Student: The target is riboflavin kinase from a Candidatus Bathyarchaeota archaeon.

Target sequence: MSVILEAKYPPSLTIEGTVFSGLGEGAYYVTREAYRRQFIEKLGFDPYPGTLNLKLTTEYDVEAAADLESYPAIVIEGFKNENRTYGPVRCFHALVNNREKGAVVMALRSHYNMSVLEVIAPVYLRGKLKLKDGSRVKVTVFVEAGSDGGRG

Starting binder: EEEDEEYWLFIYNKKTKLLYMFELSGKELKTVFNEAEKLAEDGTSSSEIFDVLLRLLKPITGDASPWPNKSQQDDGDGDDDNDFDLWVRPI

Here is the predicted structure of the unmutated complex.
Amino acid sequence: MSVILEAKYPPSLTIEGTVFSGLGEGAYYVTREAYRRQFIEKLGFDPYPGTLNLKLTTEYDVEAAADLESYPAIVIEGFKNENRTYGPVRCFHALVNNREKGAVVMALRSHYNMSVLEVIAPVYLRGKLKLKDGSRVKVTVFVEAGSDGGRG
Amino acid sequence: EEEDEEYWLFIYNKKTKLLYMFELSGKELKTVFNEAEKLAEDGTSSSEIFDVLLRLLKPITGDASPWPNKSQQDDGDGDDDNDFDLWVRPI
């Protein structure tokens, strides 16, 4: 009998939201080289330069997203360049529509409220999943996967 | 049949804090669990079993996504008997 062989469901939260088009602010963060290198190192994929933006419309989904603040996150460290300071980004591994691997990203400097969830992935999620504004998306967010690395 | 169904297999490395995710058929999942069980019965360390499973899984997925290999954080908490966790989720 081996503890290794006891497969179980991963600890996760399920959050549903509605696709909307942002003003490109998420793409701006993802394309920065200092962030991108850390995404590759710490999340294990090179993100598509853009985010999938989801509006959370139910109390359950808003509270689930807020609950992520209480879990250890994978932390992408902030940095500075000539004119600007870029804050840290908290990340969680995720599945989109139970099909596409990605990560939820939560930037501390974002002005979006708790009713917006941002997702990055190595692929263009809208194209691959045939999503458009108004599409409903389910995100499975894995928690405790980065339990000791989540000091943010 | 279960062998024709698809599953997510997750392998969580507790040292590096990296999560590896594989899309497998039920047949491939059975192969992975059989190999892991065989190695465990032979007394293979959990660290070595993890390495074997990752090598077995790379060709099966054909996934072009990079897998983490450079993050290094060794906490070594004394309560864990294993260096990794296996998790399964049906698709």

Tutor: All structures and binding effects here are computed estimates that only experiments could confirm.

Student: Is P68→A + R89→M predicted to give a better binder than the start?

Tutor: Yes, predicted better, and it becomes the incumbent. The start has no reliable placement on the target. Now the binder's M89, in strand 4, lies against target Y9, L95 and T140, while A68 in strand 3 grazes target H93. Methionine plausibly suits that largely nonpolar patch better than charged arginine, and removing proline may regularize the strand.

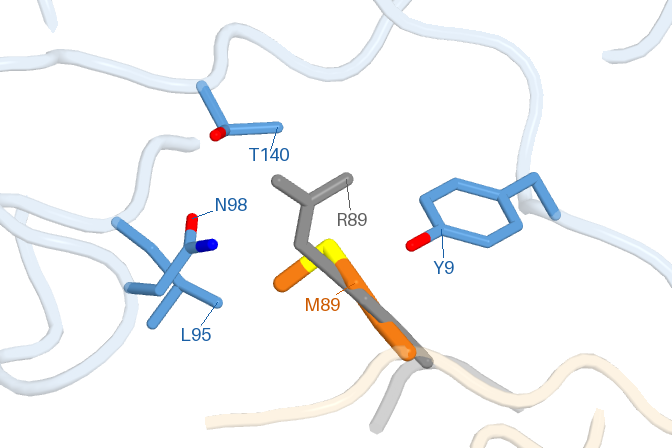
R89→M beside target Y9, L95, N98 and T140, with the old side chain gray, the new one orange and target residues blue. Throughout, dashed lines are the polar contacts of just the one model drawn; the discussion ignores those that don't recur across predictions.

Student: Is L86→R + W87→G an improvement over the incumbent?

Tutor: No, it's predicted to be a large step backward, with no dependable docking. The binder's L86 only brushes target K8, but W87 covers target K8, Y9, P10, P11 and A145. Glycine probably leaves that surface bare and loosens strand 4, while arginine brings positive charge near a lysine.

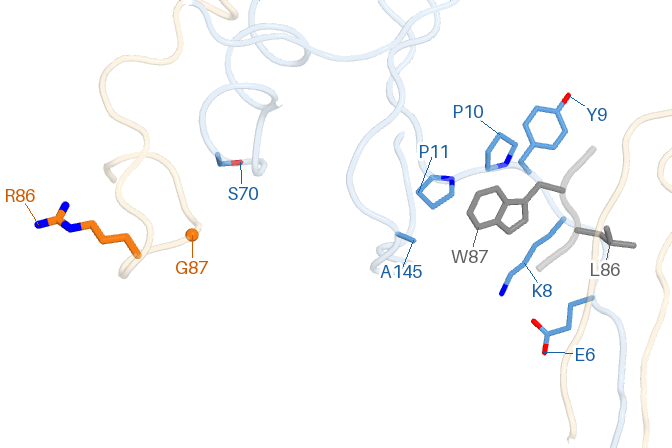
W87→G and L86→R laid onto the earlier pose, with target E6, K8, Y9, P10, P11 and A145.

Student: Say whether M21→H + E23→Q + F84→Y hurts or helps binding.

Tutor: It's predicted to hurt, and the placement becomes uncertain. In the incumbent's strand 2, M21 rests against target L95 and K101, and E23 forms a salt bridge with target R99. Histidine is more polar and glutamine lacks the charge, so either could cost something. Binder F84 has no lasting contact to lose.

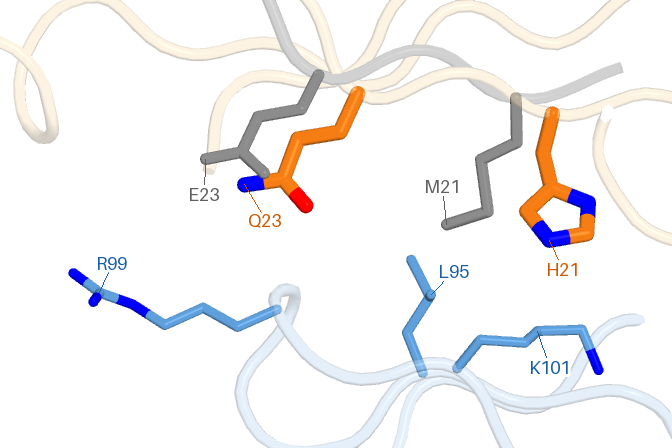
M21→H and E23→Q near target L95, R99 and K101.

Student: Does binding get worse or better with L86→F + V88→I?

Tutor: Worse, the predictions suggest, again without a trustworthy pose. The binder's L86 skims target K8, and V88 hydrogen-bonds to that residue backbone to backbone, as paired strands do. Isoleucine could make the same bond, so the trouble may be added bulk near the pairing.

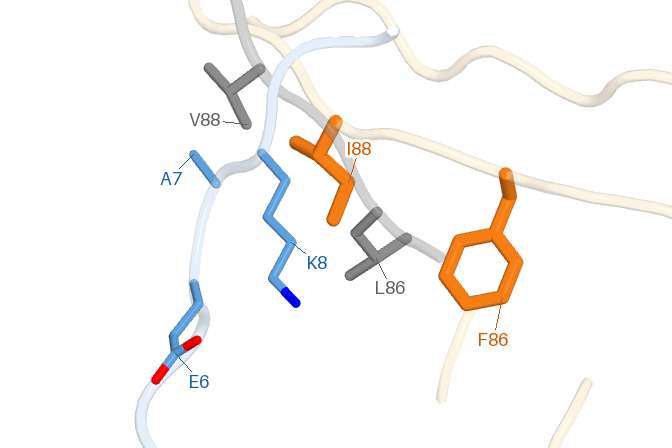
V88→I and L86→F beside target E6, A7 and K8.

Student: Which direction does affinity move with D80→Q + P90→F?

Tutor: Downward, as modelled. Binder loop position 80 stays off the target either way. P90 sits against target Y9, a common proline-aromatic pairing, but phenylalanine finds no steady partner. The binder repositions, and a new hydrogen bond from its W67 backbone to target H93 apparently fails to compensate.

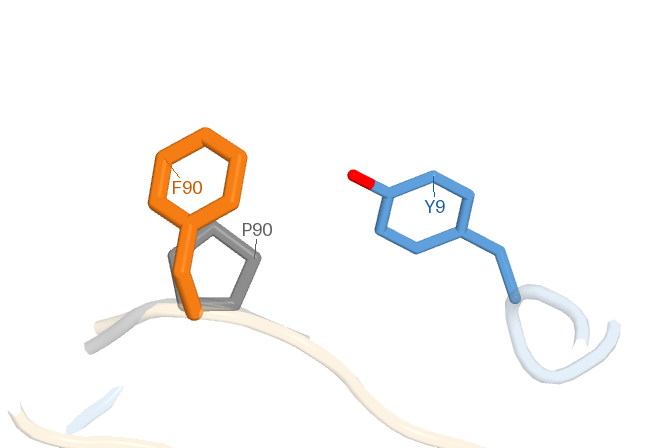
P90→F next to target Y9.

Student: Is E37→V + L86→N + M89→Q predicted to be the better binder?

Tutor: No, predicted far worse, with no reliable docking. Binder E37, in helix 1, has no lasting target contact, and L86 only a light one with target K8. Glutamine puts a polar amide where M89 meets target Y9, L95 and T140, a likely cost. Asparagine, which tends to be a poor strand former, may add to it.

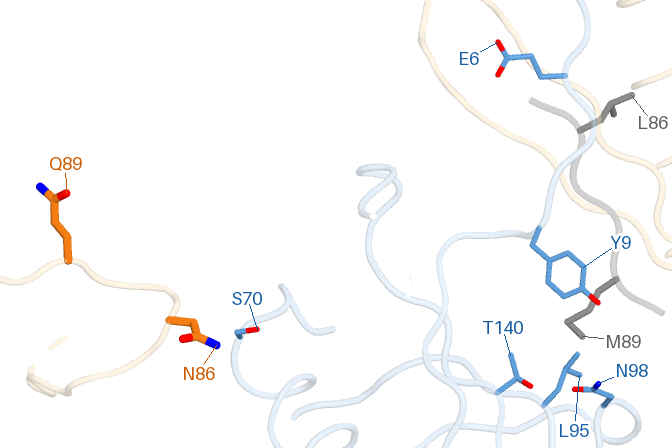
M89→Q and L86→N laid onto the earlier pose, with target E6, Y9, L95, N98 and T140.

Student: Does K70→Y + W87→Y improve on the incumbent?

Tutor: Yes, a predicted improvement, and both mutations carry forward. In the binder's loop, K70 hardly reaches target E144, whereas tyrosine settles against it as the pose adjusts. Y87 gives up target A145 but keeps K8, Y9, P10 and P11. A smaller ring seems sufficient there, though the gain could come from either mutation.

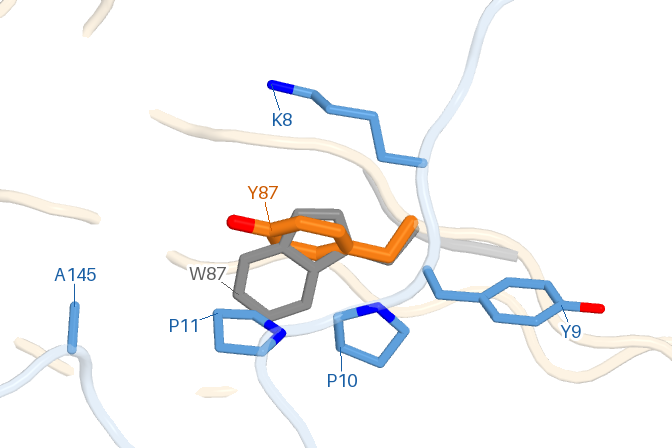
W87→Y with target K8, Y9, P10, P11 and A145.

Student: Does E37→R + Y70→L + P90→G hurt or help?

Tutor: It hurts, by prediction. Binder position 37 trades a faint touch on target I4 for firmer contact with L5, but L70 only skims target V143 and E144, where tyrosine lay snugly against E144. G90 leaves target Y9 and just brushes N98, and in the altered pose binder M89 loses Y9 too. The smaller side chains probably cover too little.

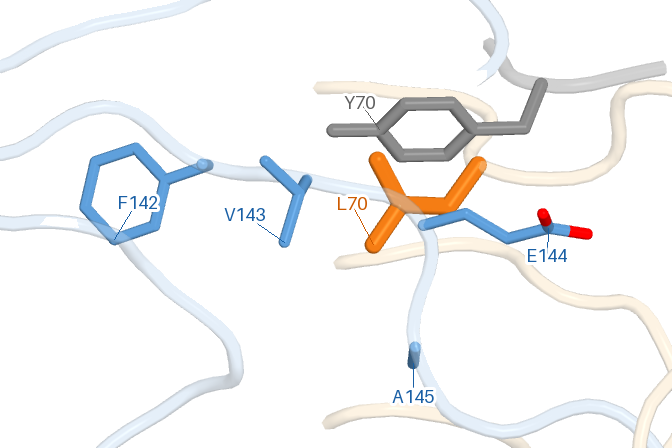
Y70→L near target F142, V143, E144 and A145.

Student: Can you tell me whether binding gets worse or better with Y12→F + I91→L?

Tutor: Most likely worse, as computed. In the binder's strand 1, F12 reaches target A145, which tyrosine does not. At the binder's C-terminus, leucine leans on target R99 as isoleucine does. These contacts don't explain the decline.

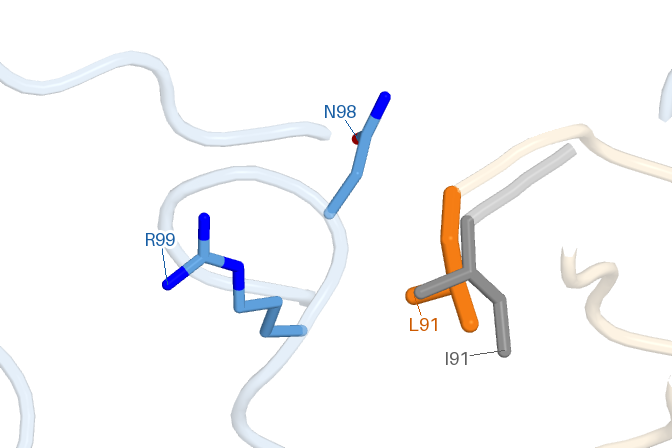
I91→L beside target N98 and R99.

Student: Which way does affinity move with L19→M + L86→I?

Tutor: Sharply upward in the prediction, making this the incumbent. Binder position 19 stays clear of the target, and 86 swaps light contacts with target I4, A7 and K8 for light ones with E6 and K8. Binder E23 gains a salt bridge to target R99, while W67 loses target A94. That hardly explains so large a gain. Beta-branched isoleucine may steady strand 4, or methionine may help the fold.

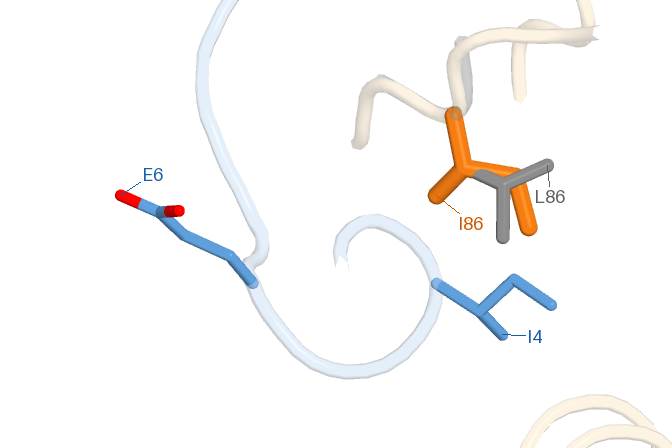
L86→I near target I4 and E6.

Student: Is M21→R + W67→F + Q73→R predicted to bind better?

Tutor: No, predicted far worse. Binder M21 nestles against target L95 and K101, but arginine only grazes those and R99. W67 spans target H93, K101 and F142, while phenylalanine keeps just F142. Loop position 73 lets go of target E144, and as the binder moves, its M89 loses target F142. Contact thins in several places, so no single mutation can be blamed.

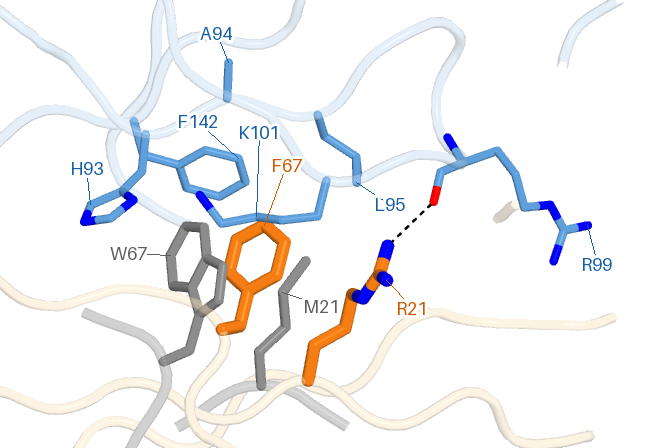
W67→F and M21→R with target H93, A94, L95, R99, K101 and F142.

Student: Is M21→R + Y70→F an improvement over the incumbent?

Tutor: No, it's predicted to be on par, so the incumbent stays. Binder R21 exchanges methionine's contacts with target L95 and K101 for a hydrogen bond to the target R99 backbone. Position 70 moves from target E144 to H93 and F142. In this new pose, binder E6 loses its salt bridge to target R99, and binder W8 leaves target L95 and K101. Gains and losses may cancel, so arginine at 21 isn't always costly.

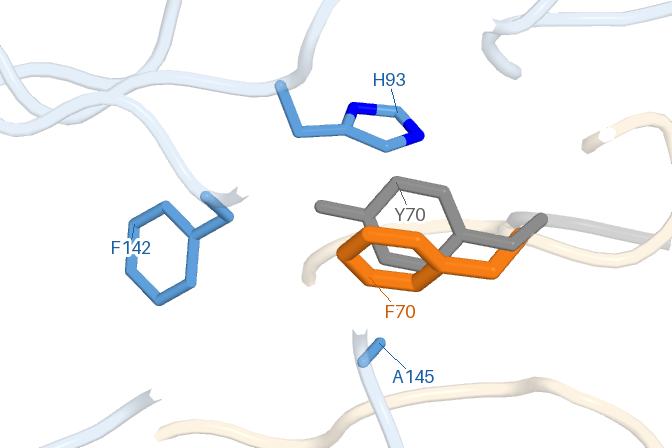
Y70→F with the old binder laid onto the new pose, near target H93, F142 and A145.

Student: Say whether E6→W + P90→M hurts or helps.

Tutor: It's expected to hurt. Tryptophan removes the salt bridge between the binder's strand 1 and target R99 and finds no replacement. M90 only brushes target N98 instead of resting on Y9, and binder A68 loses target H93. Larger hydrophobic side chains seem of little use when they displace well-matched partners.

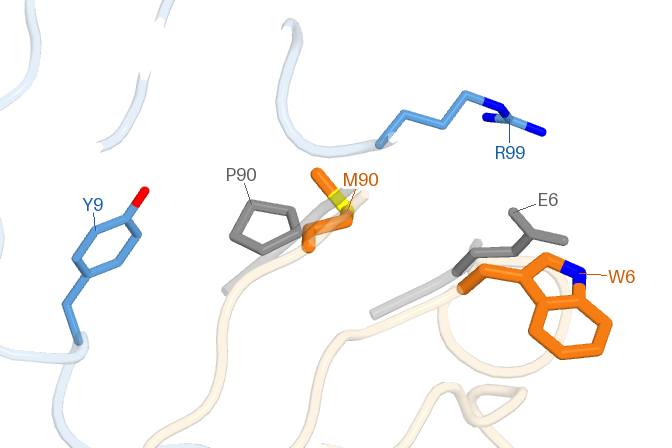
P90→M and E6→W with target Y9 and R99.

Student: Does binding get worse or better with F10→M + A68→K + I86→M?

Tutor: Worse, according to the predictions. Binder M10 keeps phenylalanine's partners, target P10 and F142. K68 reaches target K42 in place of H93, bringing like charges together, and M86 turns from target E6 and K8 to I4. Binder Y70 gains target I74, but P90 loses target Y9. Charge repulsion, the lost ring or a less steady strand could each contribute.

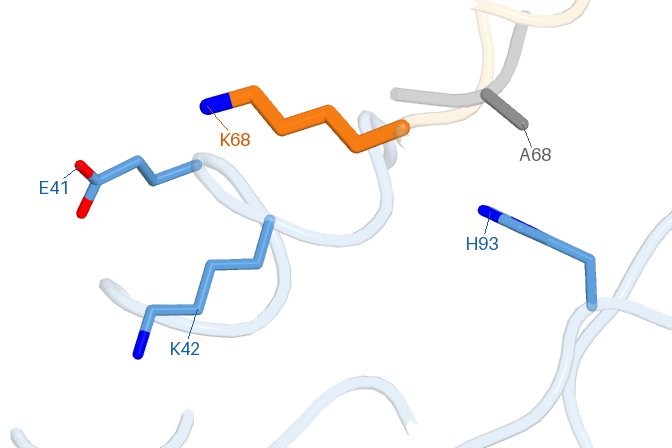
A68→K near target E41, K42 and H93.

Student: Which direction does affinity take with P59→E + W67→F?

Tutor: Downward, as computed. Binder position 59, in helix 2, stays away from the target, and F67 keeps tryptophan's partners, target H93, K101 and F142. Yet binder W8 loses target K101 and M89 loses target F142, while the P90 backbone gains a hydrogen bond to target N98. The larger ring may help support the surrounding interface, though the helix mutation could also matter.

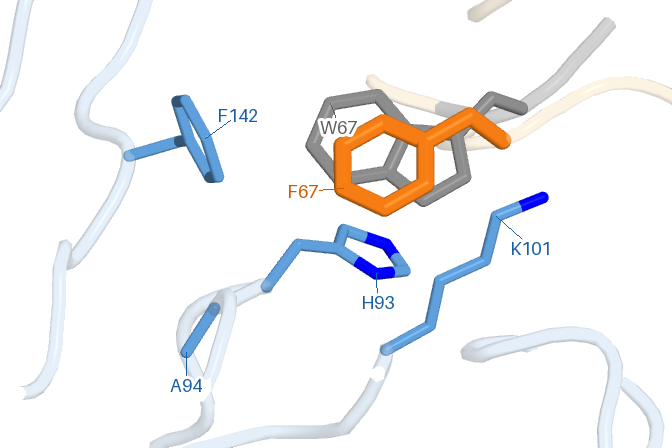
W67→F with target H93, A94, K101 and F142.

Student: Is S65→E + N69→S + Y70→F predicted to be the better binder?

Tutor: Yes, predicted better, and it takes over as incumbent. Binder position 65 remains off the target, S69 now grazes target E144, and F70 extends from E144 to F142 and V143 as well. With the binder reseated, its S71 and Q72 backbones hydrogen-bond to target E144, and Q72 bonds backbone to backbone with target A145, although V88 loses target A7. The loop seems to fit more closely, but phenylalanine can't claim sole credit, since it also appears in the earlier tie.

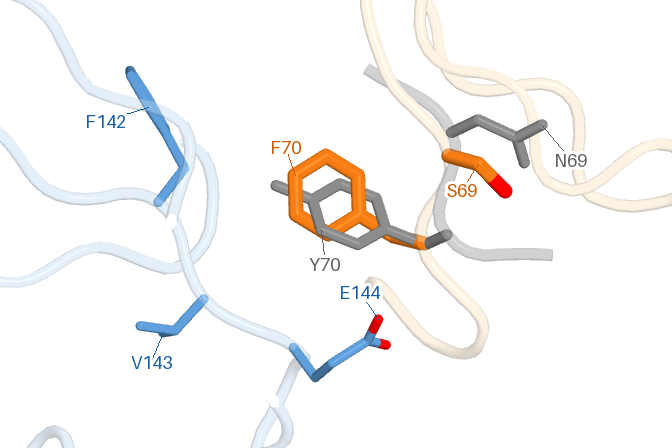
Y70→F and N69→S beside target F142, V143 and E144.

Student: Does W8→N + W67→F + Q73→R improve on the incumbent?

Tutor: No, it's a predicted step backward. Binder N8 keeps the hydrogen bond to the target N98 backbone but loses tryptophan's coverage of L95, R99 and K101. F67 trades target H93 for L95 and adds a backbone bond to K101. R73 stays on target P11 but drops its bond to A145. As the pose changes, binder F84 and P90 gain contacts while M21, F70 and Q72 lose some. The lost coverage and loop bonds probably outweigh the gains.

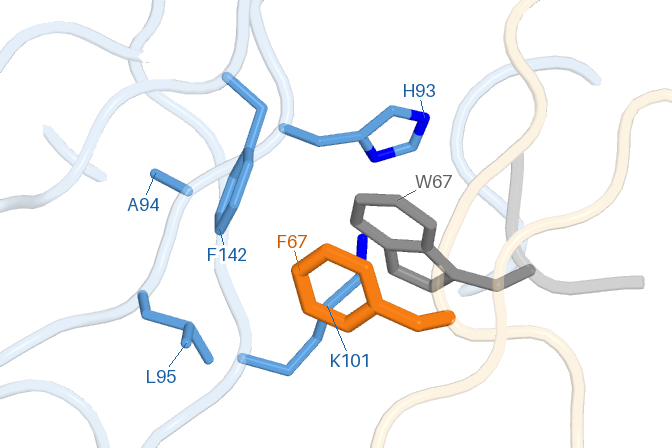
W67→F near target H93, A94, L95, K101 and F142.

Student: Which design is best overall?

Tutor: The one carrying L19→M + S65→E + P68→A + N69→S + K70→F + L86→I + W87→Y + R89→M. It is predicted to bind far better than the start, with a confidently modelled interface.

Final sequence: EEEDEEYWLFIYNKKTKLMYMFELSGKELKTVFNEAEKLAEDGTSSSEIFDVLLRLLKPITGDAEPWASFSQQDDGDGDDDNDFDIYVMPI

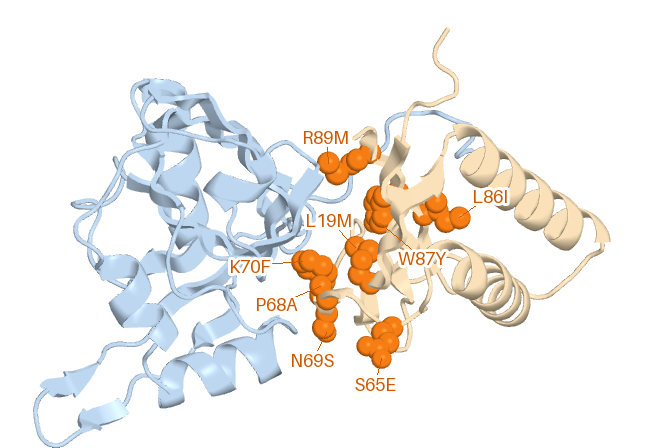
The final complex, with the target pale blue, the binder pale orange and side chains that differ from the start as orange spheres.

Student: What does this target want from a binder?

Tutor: The predictions favor a strand running along target K8 to P11, with a ring at binder 87, a backbone bond from 88, methionine at 89 against target Y9, P10, T140 and F142, and proline at 90 against Y9. Isoleucine is the favored neighbor at 86.

They also favor broad nonpolar coverage: binder W8 and M21 over target L95 and K101, F10 on target P10 and F142, and W67 with a small A68 by target H93. An aromatic at binder 70 and backbone bonds from 71 and 72 hold the target's F142 to A145 stretch, and acidic residues near target R99 appear useful.

They disfavor stripping the rings from binder 8 or 87, shrinking W67, making 89 polar, replacing P90 or putting lysine at 68. Because the mutations always come in groups, each preference remains an inference.